Designing a nanobody against a Kitasatospora cupin domain

The target is a cupin domain-containing protein from Kitasatospora, possibly a single domain of it: MNEATKAQYLDGEVMPSGMVVEEVAGGPGTPLAGWPFEASRFTVPPGATSELDRHRVSEVWMVRAGTGTVRSEDRSIELAAGDCVYFPSFVPHQVTNSGDGPLEVFSLWWSGEER

Starting nanobody, numbered sequentially rather than by an antibody scheme: QVQLQESGGGSVQAGGSLRLSCVASGSTSNIDLMDWYRQAPGKQRELVAGISSDGIIYYGDFVKGRFTISRDNAKNTVYLQMDSLKPEDTAVYYCAAIDRTRPKFPPIYWGHGTQVTVSS

The two are predicted to dock like this:
């Protein structure tokens, strides 16, 4: 396929927090088939706190809309639309949306070299 | 299903030492990380130390070389050697196991916790 194509999101998974996660469809014949990373988008409803996340993959969040506060260990990072945050491998992170509208985020992750 | 059992907590004078142990049982083949967290009254739970199945180790900044984490994969056990204890180390210490079956938001299993009390 030698033409631009629009990626598709899989049906969303609703997490216990109320957060909705939609992964980008991958595999042969999709725009992501040759990408060195995977992608999703997620929404954190007003007043919700995401599940605690800590994992081997490295991850970037890019905020599309809304606001949130990320807690990572003893750090607190305020996020707003247009902001980007990077989580190295195994760094714990969790976000709270204290706003009155949804926090909407694009996420990219990849497997890094260990250590 | 993973069950975690902590042991080794107790009371000690400042400057003393304790060794915590956590044994995992059940469906343990997919456990990647084993962590120690602690929670003092009125405070949020904080990561103390962690060790992956292939030996990657993390320590919280407040540890400053006072604690040592180790892991015996054959026994599904993680240890936390706590030296030079201070009164501010007083907390309930929780073992956690993190599953590798999902790359993001993996299942996290928690132990019931063990109390560590350090008196001045």

All structures and binding effects described here are predictions, and none has been measured.

The first step makes Ile56→Thr, Ile57→Glu and Tyr58→Arg in the binder's CDR2 and Lys104→Arg in CDR3. Ile56 grazes target Arg56 and Phe90, Ile57 has no steady partner, Tyr58 hydrogen-bonds to target Glu73, and Lys104 pairs with target Glu59. The variant scores above the start and becomes the incumbent. Thr56 rests on Phe90, Arg58 forms a salt bridge with Glu73, and Arg104 keeps Glu59 while adding a hydrogen bond to target Ser40. Arginine plausibly suits both acidic sites, though no substitution is isolated.

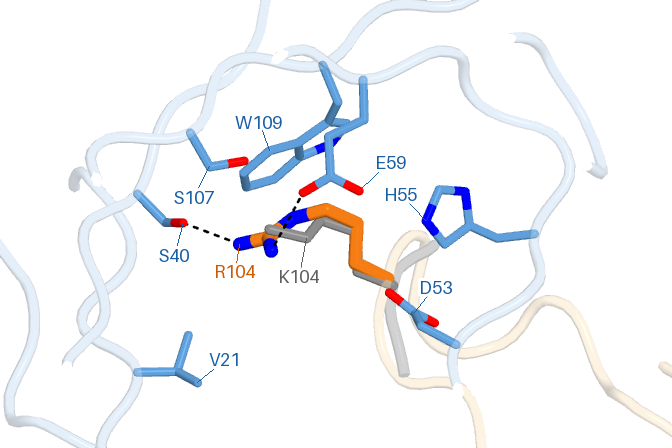
Lys104→Arg near target Ser40, His55, Glu59 and Trp109, with the old side chain gray, the new one orange and target residues blue. The close-ups each come from a single predicted structure, whose polar contacts are dashed; only those that persist from model to model count as bonds in the text.

Next come Leu33→Phe in CDR1 and Arg102→His in CDR3. Leu33 lies against target Arg54 and Phe90, and Arg102 pairs with target Glu13. Predicted affinity falls sharply. Phe33 keeps the same neighbors, but His102 finds no partner, and binder Asp54 loses its salt bridge to target Arg56. Either the lost charge or the bulkier ring could be responsible.

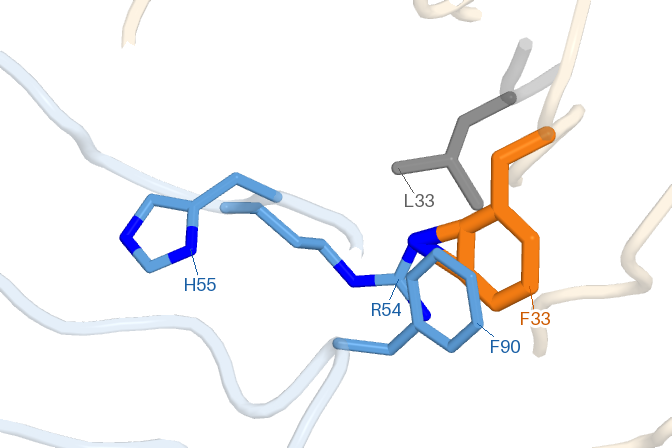
Leu33→Phe with target Arg54, His55 and Phe90.

Ser52→Met and Tyr59→Leu alter CDR2, where Ser52 sits against target Phe90 and Tyr59 brushes target Glu73. This design ranks worse. Met52 still meets Phe90, but binder Thr56 loses that contact and binder Asp54 loses target Arg56, suggesting that the longer side chain crowds its neighbors.

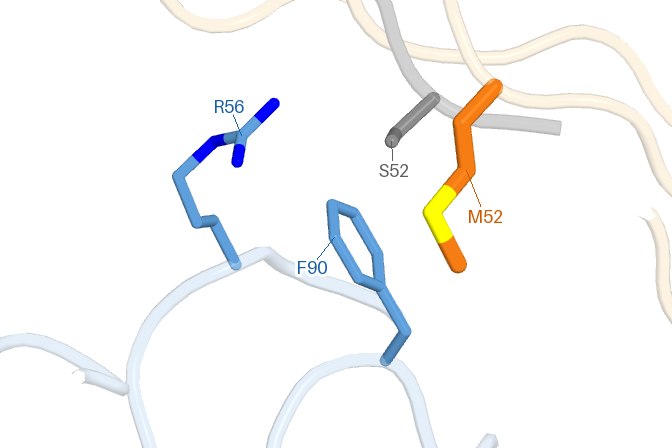
Ser52→Met with target Arg56 and Phe90.

The following step combines Thr28→Val in CDR1 with Thr101→Gly and Ile108→Thr in CDR3. Neither threonine has a steady contact, and Ile108 only skims target Leu52. The set is predicted to stabilize the complex and is carried forward. The new residues make little contact themselves, but binder Leu33 gains target His55, and binder Arg102 trades target Glu13 for Glu23. Glycine may let the loop settle differently; direct contacts do not explain the gain.

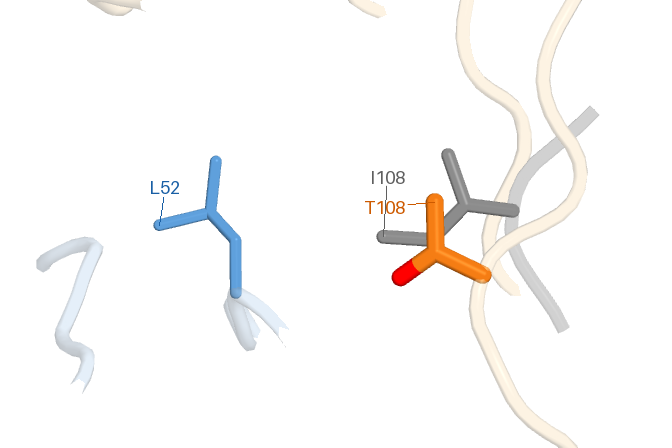
Ile108→Thr beside target Leu52.

Arg102→Lys and Thr108→Tyr follow in CDR3. Arg102 pairs with target Glu23 and leans on Trp109, while Thr108 is just within reach of target Leu52. The pair scores far below the incumbent. Lys102 keeps both partners and Tyr108 hydrogen-bonds to the backbone of target Arg54, though binder Leu33 loses His55. These modest changes leave the size of the drop unexplained.

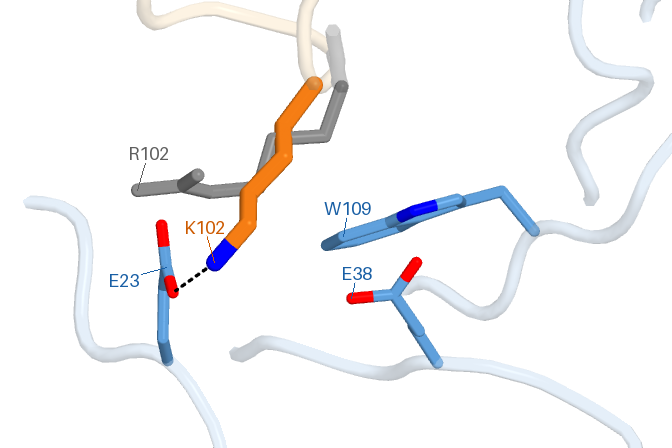
Arg102→Lys with target Glu23, Glu38 and Trp109.

Leu33→Tyr, Ile98→Lys, Pro103→His and Arg104→Tyr are tried together. On the target, Leu33 touches Arg54, His55 and Phe90, Ile98 grazes Arg54, and Pro103 nestles among His55, Val57, Glu59 and Trp109. Arg104 pairs with Glu59 and hydrogen-bonds to Ser40 and Ser107. The design ranks far worse, and no binding geometry is predicted reliably. Large rings may not fit these enclosed sites, and tyrosine cannot replace the salt bridge.

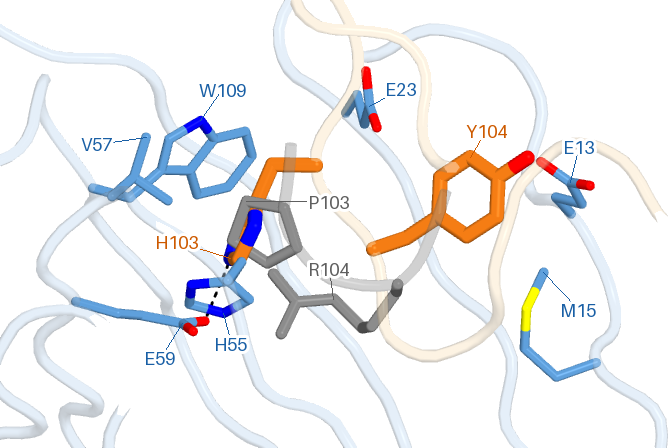
Arg104→Tyr and Pro103→His with target Glu23, His55, Val57, Glu59 and Trp109.

Another step makes Asp32→Tyr in CDR1 with Arg104→Leu and Phe105→Lys. Asp32 pairs with target Arg56, Arg104 with target Glu59, and Phe105 covers target Glu13, Met15, Val21 and Glu23. These substitutions are expected to hurt badly. Tyr32 has no steady partner, and Leu104 lies on target Met19 and Asp53. Lys105 pairs with Glu13 and Glu23, which apparently cannot make up for the lost salt bridges and aromatic packing.

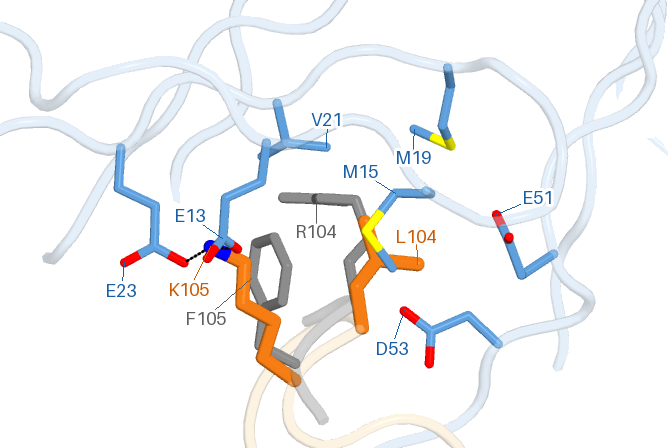
Arg104→Leu and Phe105→Lys with target Glu13, Met19, Glu23 and Asp53.

Arg58→Leu, Arg100→Leu and Pro103→Ala come next. Arg58 pairs with target Glu73, Arg100 sits near the similarly charged target Arg56, and Pro103 lies between target His55, Val57, Glu59 and Trp109. Predicted affinity falls steeply. Leu58 meets target Phe90 instead, Leu100 has no steady contact, and Ala103 retains only Val57. Any relief from repulsion seems outweighed by the lost salt bridge and packing.

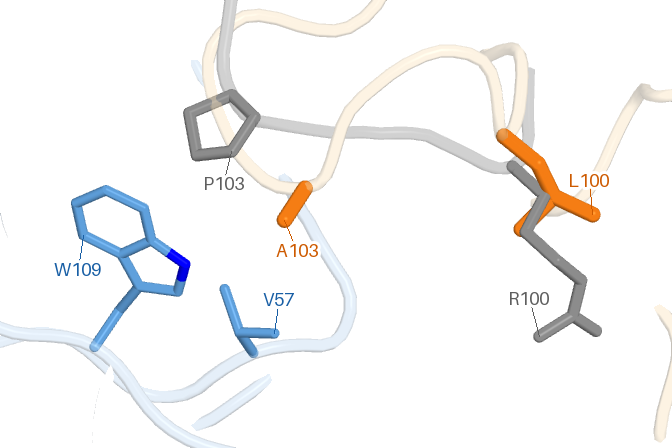
Pro103→Ala and Arg100→Leu with target Val57 and Trp109, the old binder laid onto the new pose.

The next variant carries Leu33→Thr, Arg102→Glu, Phe105→Ile and Thr108→Ile. Their target partners beforehand are Arg54, His55 and Phe90 for Leu33, Glu23 and Trp109 for Arg102, the patch around Met15 and Val21 for Phe105, and, faintly, Leu52 for Thr108. It scores far below the incumbent. Glu102 lands beside target Glu38, Thr33 and Ile105 cover less surface, and Ile108 touches target Asp53. Repulsion and thinner packing probably both contribute.

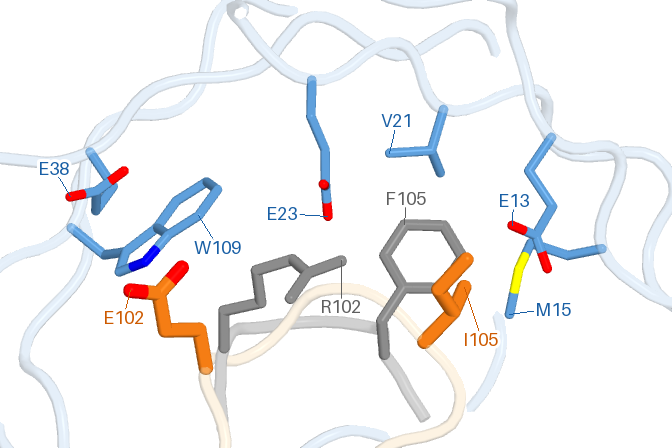
Phe105→Ile and Arg102→Glu with target Met15, Val21, Glu23 and Glu38.

Ser52→Tyr, Ile98→Val, Arg102→Ser and Phe105→Glu form one step. Ser52 contacts target Phe90, Ile98 brushes target Arg54, and Arg102 and Phe105 both meet target Glu23. The combination is predicted to destabilize the complex greatly, and its placement is uncertain. Plausibly, CDR3 becomes too acidic for a surface lined with glutamates, while tyrosine crowds position 52.

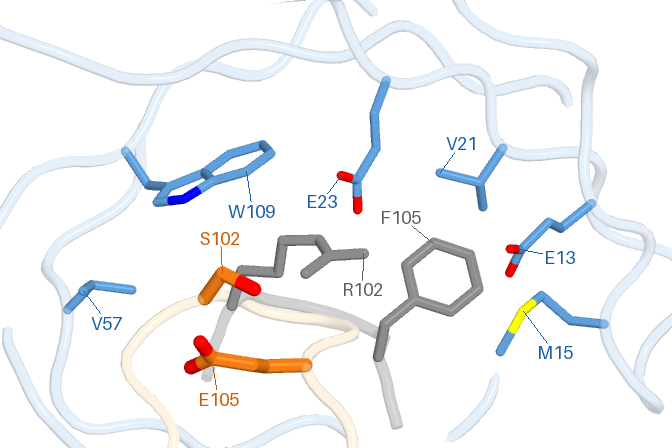
Phe105→Glu and Arg102→Ser with target Glu13, Met15, Glu23 and Trp109.

Arg100→Asp and Pro107→Lys change CDR3 at Arg100, which lies close to target Arg56, and Pro107, which has no steady contact. Predicted affinity rises, making this the incumbent. Neither new residue holds a partner, but the pose shifts. Binder Arg104 now pairs with target Glu23, Phe105 moves onto target His55, Glu59 and Trp109, and Arg102 leaves Glu23. Removing the repulsion and freeing the backbone from proline may both allow this rearrangement.

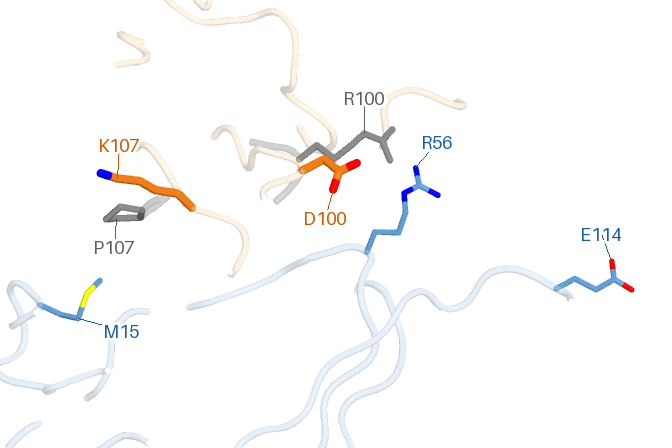
Arg100→Asp and Pro107→Lys with target Met15, Arg56 and Glu114.

Asp54→Thr in CDR2 accompanies Phe105→His and Thr108→Ile. Asp54 pairs with target Arg56, Phe105 fills its new site by target His55 and Trp109, and Thr108 skims target Leu52 and Asp53. The variant ranks worse. His105 hydrogen-bonds to Asp53, His55 and Glu59, and Ile108 rests on Asp53, but Thr54 hardly reaches Arg56. The new hydrogen bonds may not repay the lost salt bridge.

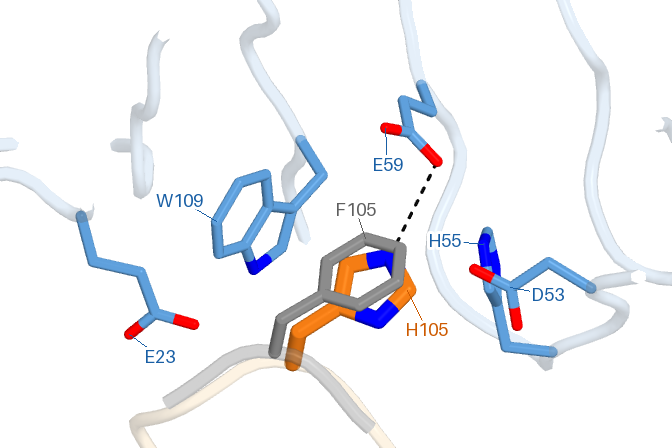
Phe105→His with target Asp53, His55, Glu59 and Trp109.

Arg58→Tyr is then paired with Pro103→Gln. Arg58 bridges to target Glu73 and lies along Val91 and Pro92, while Pro103 touches target Glu38. The result scores far below the incumbent. Tyr58 meets target Arg54 instead, Gln103 only grazes target Trp109, and binder Phe105 slips off His55 and Glu59. Both the CDR2 anchor and the shape of CDR3 appear to suffer.

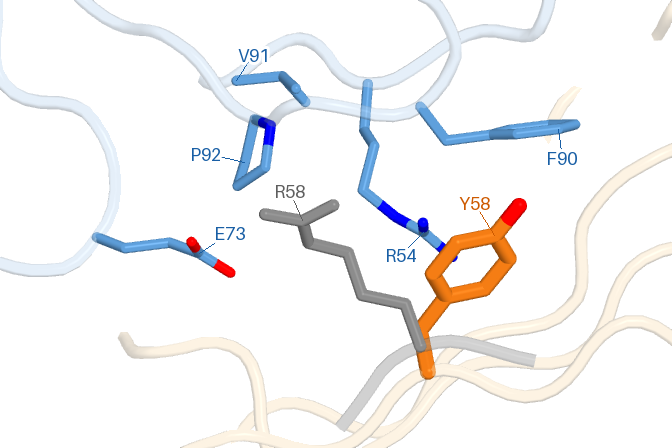
Arg58→Tyr with target Arg54, Glu73, Val91 and Pro92.

Asp35→Asn in CDR1 and Arg104→Ile replace residues that form salt bridges with target Arg54 and Glu23, respectively. The design ranks far worse, with no dependable model of the complex. Asparagine nearly matches aspartate in shape but lacks its charge, and isoleucine is also neutral, so lost charge pairing is the likely cause, in unknown shares.

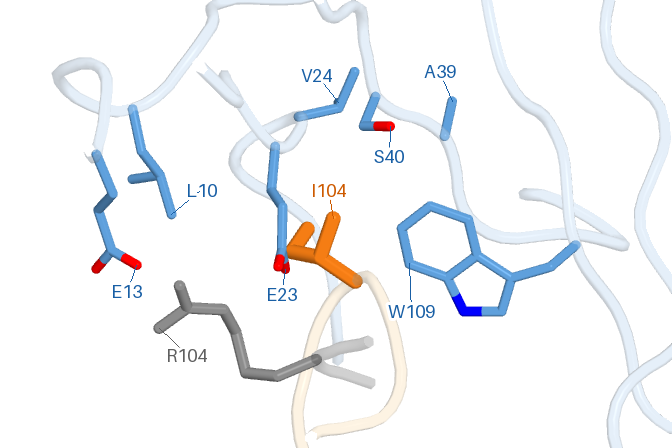
Arg104→Ile with target Glu13, Glu23 and Trp109, the variant laid onto the earlier design's pose.

Val28→Thr, at a binder position without steady contacts, is combined with Arg58→Tyr, where the arginine holds target Glu73, Val91 and Pro92. Predicted affinity falls a long way. Tyr58 lies on target Phe90, the pose shifts, and binder Ser52 loses Phe90. Since Thr28 also has no steady partner, this step points most directly to the value of Arg58.

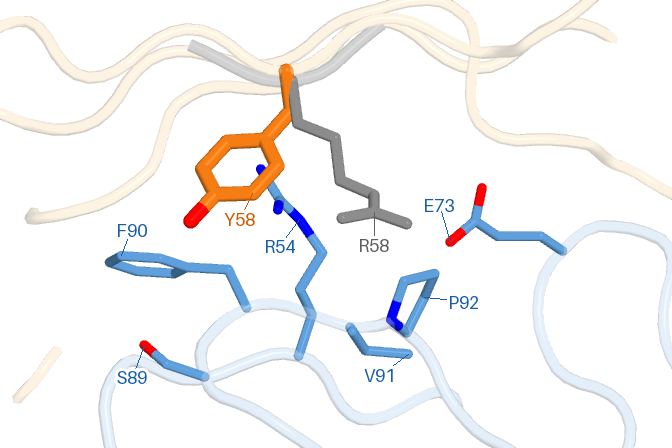
Arg58→Tyr with target Glu73, Phe90, Val91 and Pro92.

Asp32→Glu, Thr56→Ile, Arg58→Tyr and Arg104→Gly are made together. The old residues contact target Arg56, Phe90, Glu73 and Glu23, in that order. The set is expected to hurt considerably. In a shifted pose, Glu32 and Ile56 keep their partners, Tyr58 hydrogen-bonds to Glu73, and Gly104 offers only a backbone hydrogen bond to target Asp53. Neutral hydrogen bonds seem poor replacements for the arginines' salt bridges.

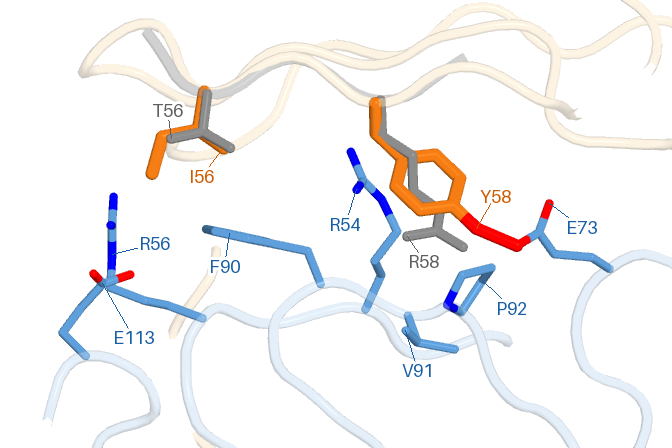
Arg58→Tyr and Thr56→Ile with target Arg56, Glu73, Phe90 and Pro92.

A further step makes Asp32→Trp, Leu33→Gln, Gly50→Tyr and Arg58→Met. Asp32 pairs with target Arg56, Leu33 lies on target Arg54, His55 and Phe90, Gly50 just reaches target Arg54, and Arg58 pairs with target Glu73. It scores far below the incumbent, and the binder cannot be placed with confidence. The salt-bridging side chains are gone, and tyrosine probably needs more room than glycine leaves.

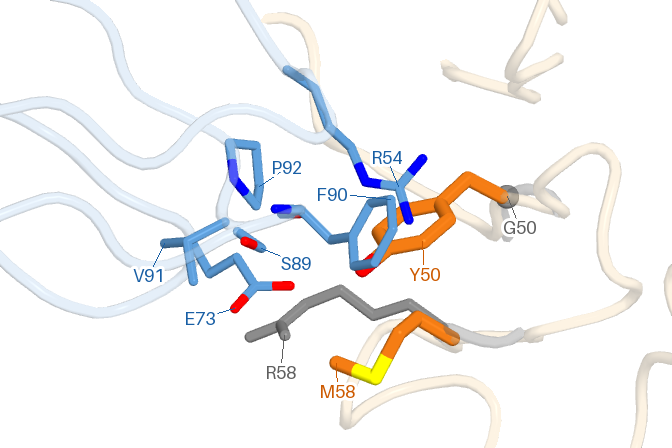
Arg58→Met and Gly50→Tyr with target Arg54, Glu73 and Phe90, the variant laid onto the earlier design's pose.

Asp32→Glu returns with Asp54→Gly and Arg104→Asn. Both aspartates pair with target Arg56, and Arg104 with target Glu23. The trio is predicted to destabilize the complex severely. The pose shifts: Glu32 keeps Arg56, Gly54 loses it, and Asn104 hydrogen-bonds to target Ser40, Glu59 and Ser107. Again, added polar contacts do not appear to offset lost charge pairs.

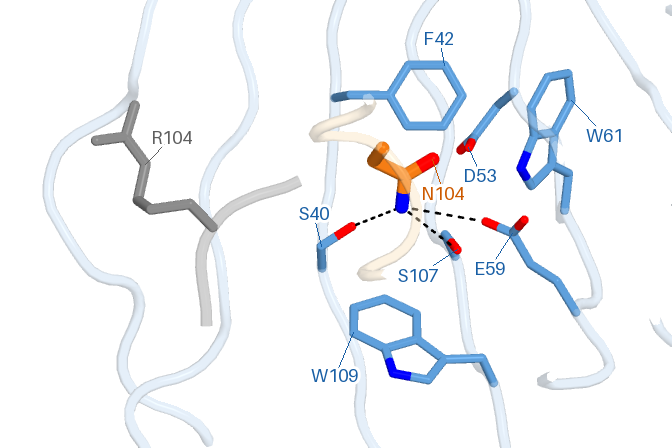
Arg104→Asn with target Ser40, Asp53, Glu59 and Ser107, the old binder laid onto the new pose.

Leu33→Tyr, Arg102→Asn and Pro103→Lys replace binder residues that rest on target Arg54, His55 and Phe90, on Val57, and on Glu38, respectively. This design ranks worse. Tyr33 hydrogen-bonds to the backbone of Arg54 and Asn102 to target Arg56, while Lys103 makes only glancing contact. The pose shifts and binder Ser52, Asp54 and Thr56 lose their partners, perhaps because the larger ring displaces CDR2.

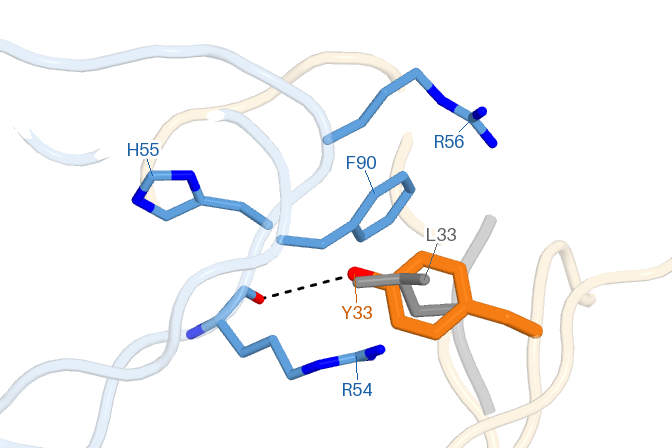
Leu33→Tyr with target Arg54, His55, Arg56 and Phe90.

The best design overall is the incumbent produced by Arg100→Asp and Pro107→Lys, which ranks far better than the start and has a confidently predicted interface: QVQLQESGGGSVQAGGSLRLSCVASGSVSNIDLMDWYRQAPGKQRELVAGISSDGTERYGDFVKGRFTISRDNAKNTVYLQMDSLKPEDTAVYYCAAIDDGRPRFPKTYWGHGTQVTVSS

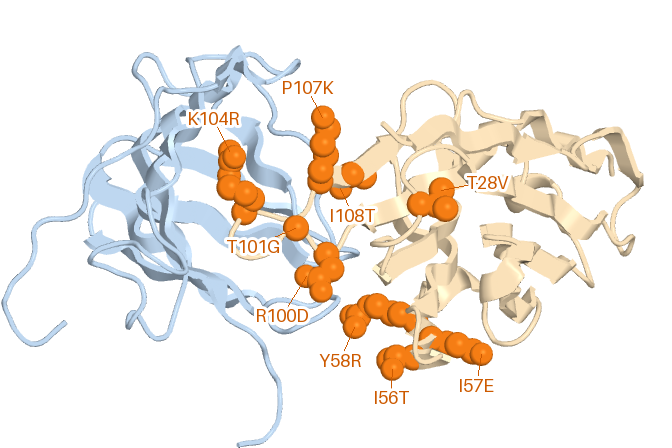
The final complex, with the target pale blue, the binder pale orange and side chains that differ from the start as orange spheres.

The predictions favor a binder that complements this target's charges site by site. Binder Asp32 and Asp54 meet target Arg56, Asp35 meets target Arg54, and Arg58 and Arg104 reach target Glu73 and Glu23. Every variant that neutralizes one of these ranks worse, although always alongside other substitutions.

Between the charges, the predictions favor compact side chains at binder Leu33, Ser52 and Thr56 around target Phe90, with framework Tyr37 and Leu47 resting on target Leu52 and on Arg54 and Pro92. In CDR3 they favor keeping Arg102 and Pro103, with the aromatic Phe105 against target His55, Glu59 and Trp109, and Pro106 on His55 and Val57. That loop's contacts vary between models, so its exact partners are less certain. The changes to avoid are bulky residues at binder positions 33, 50 and 52, acidic ones at 102 and 105, and exchanges of the key salt bridges for neutral hydrogen bonds.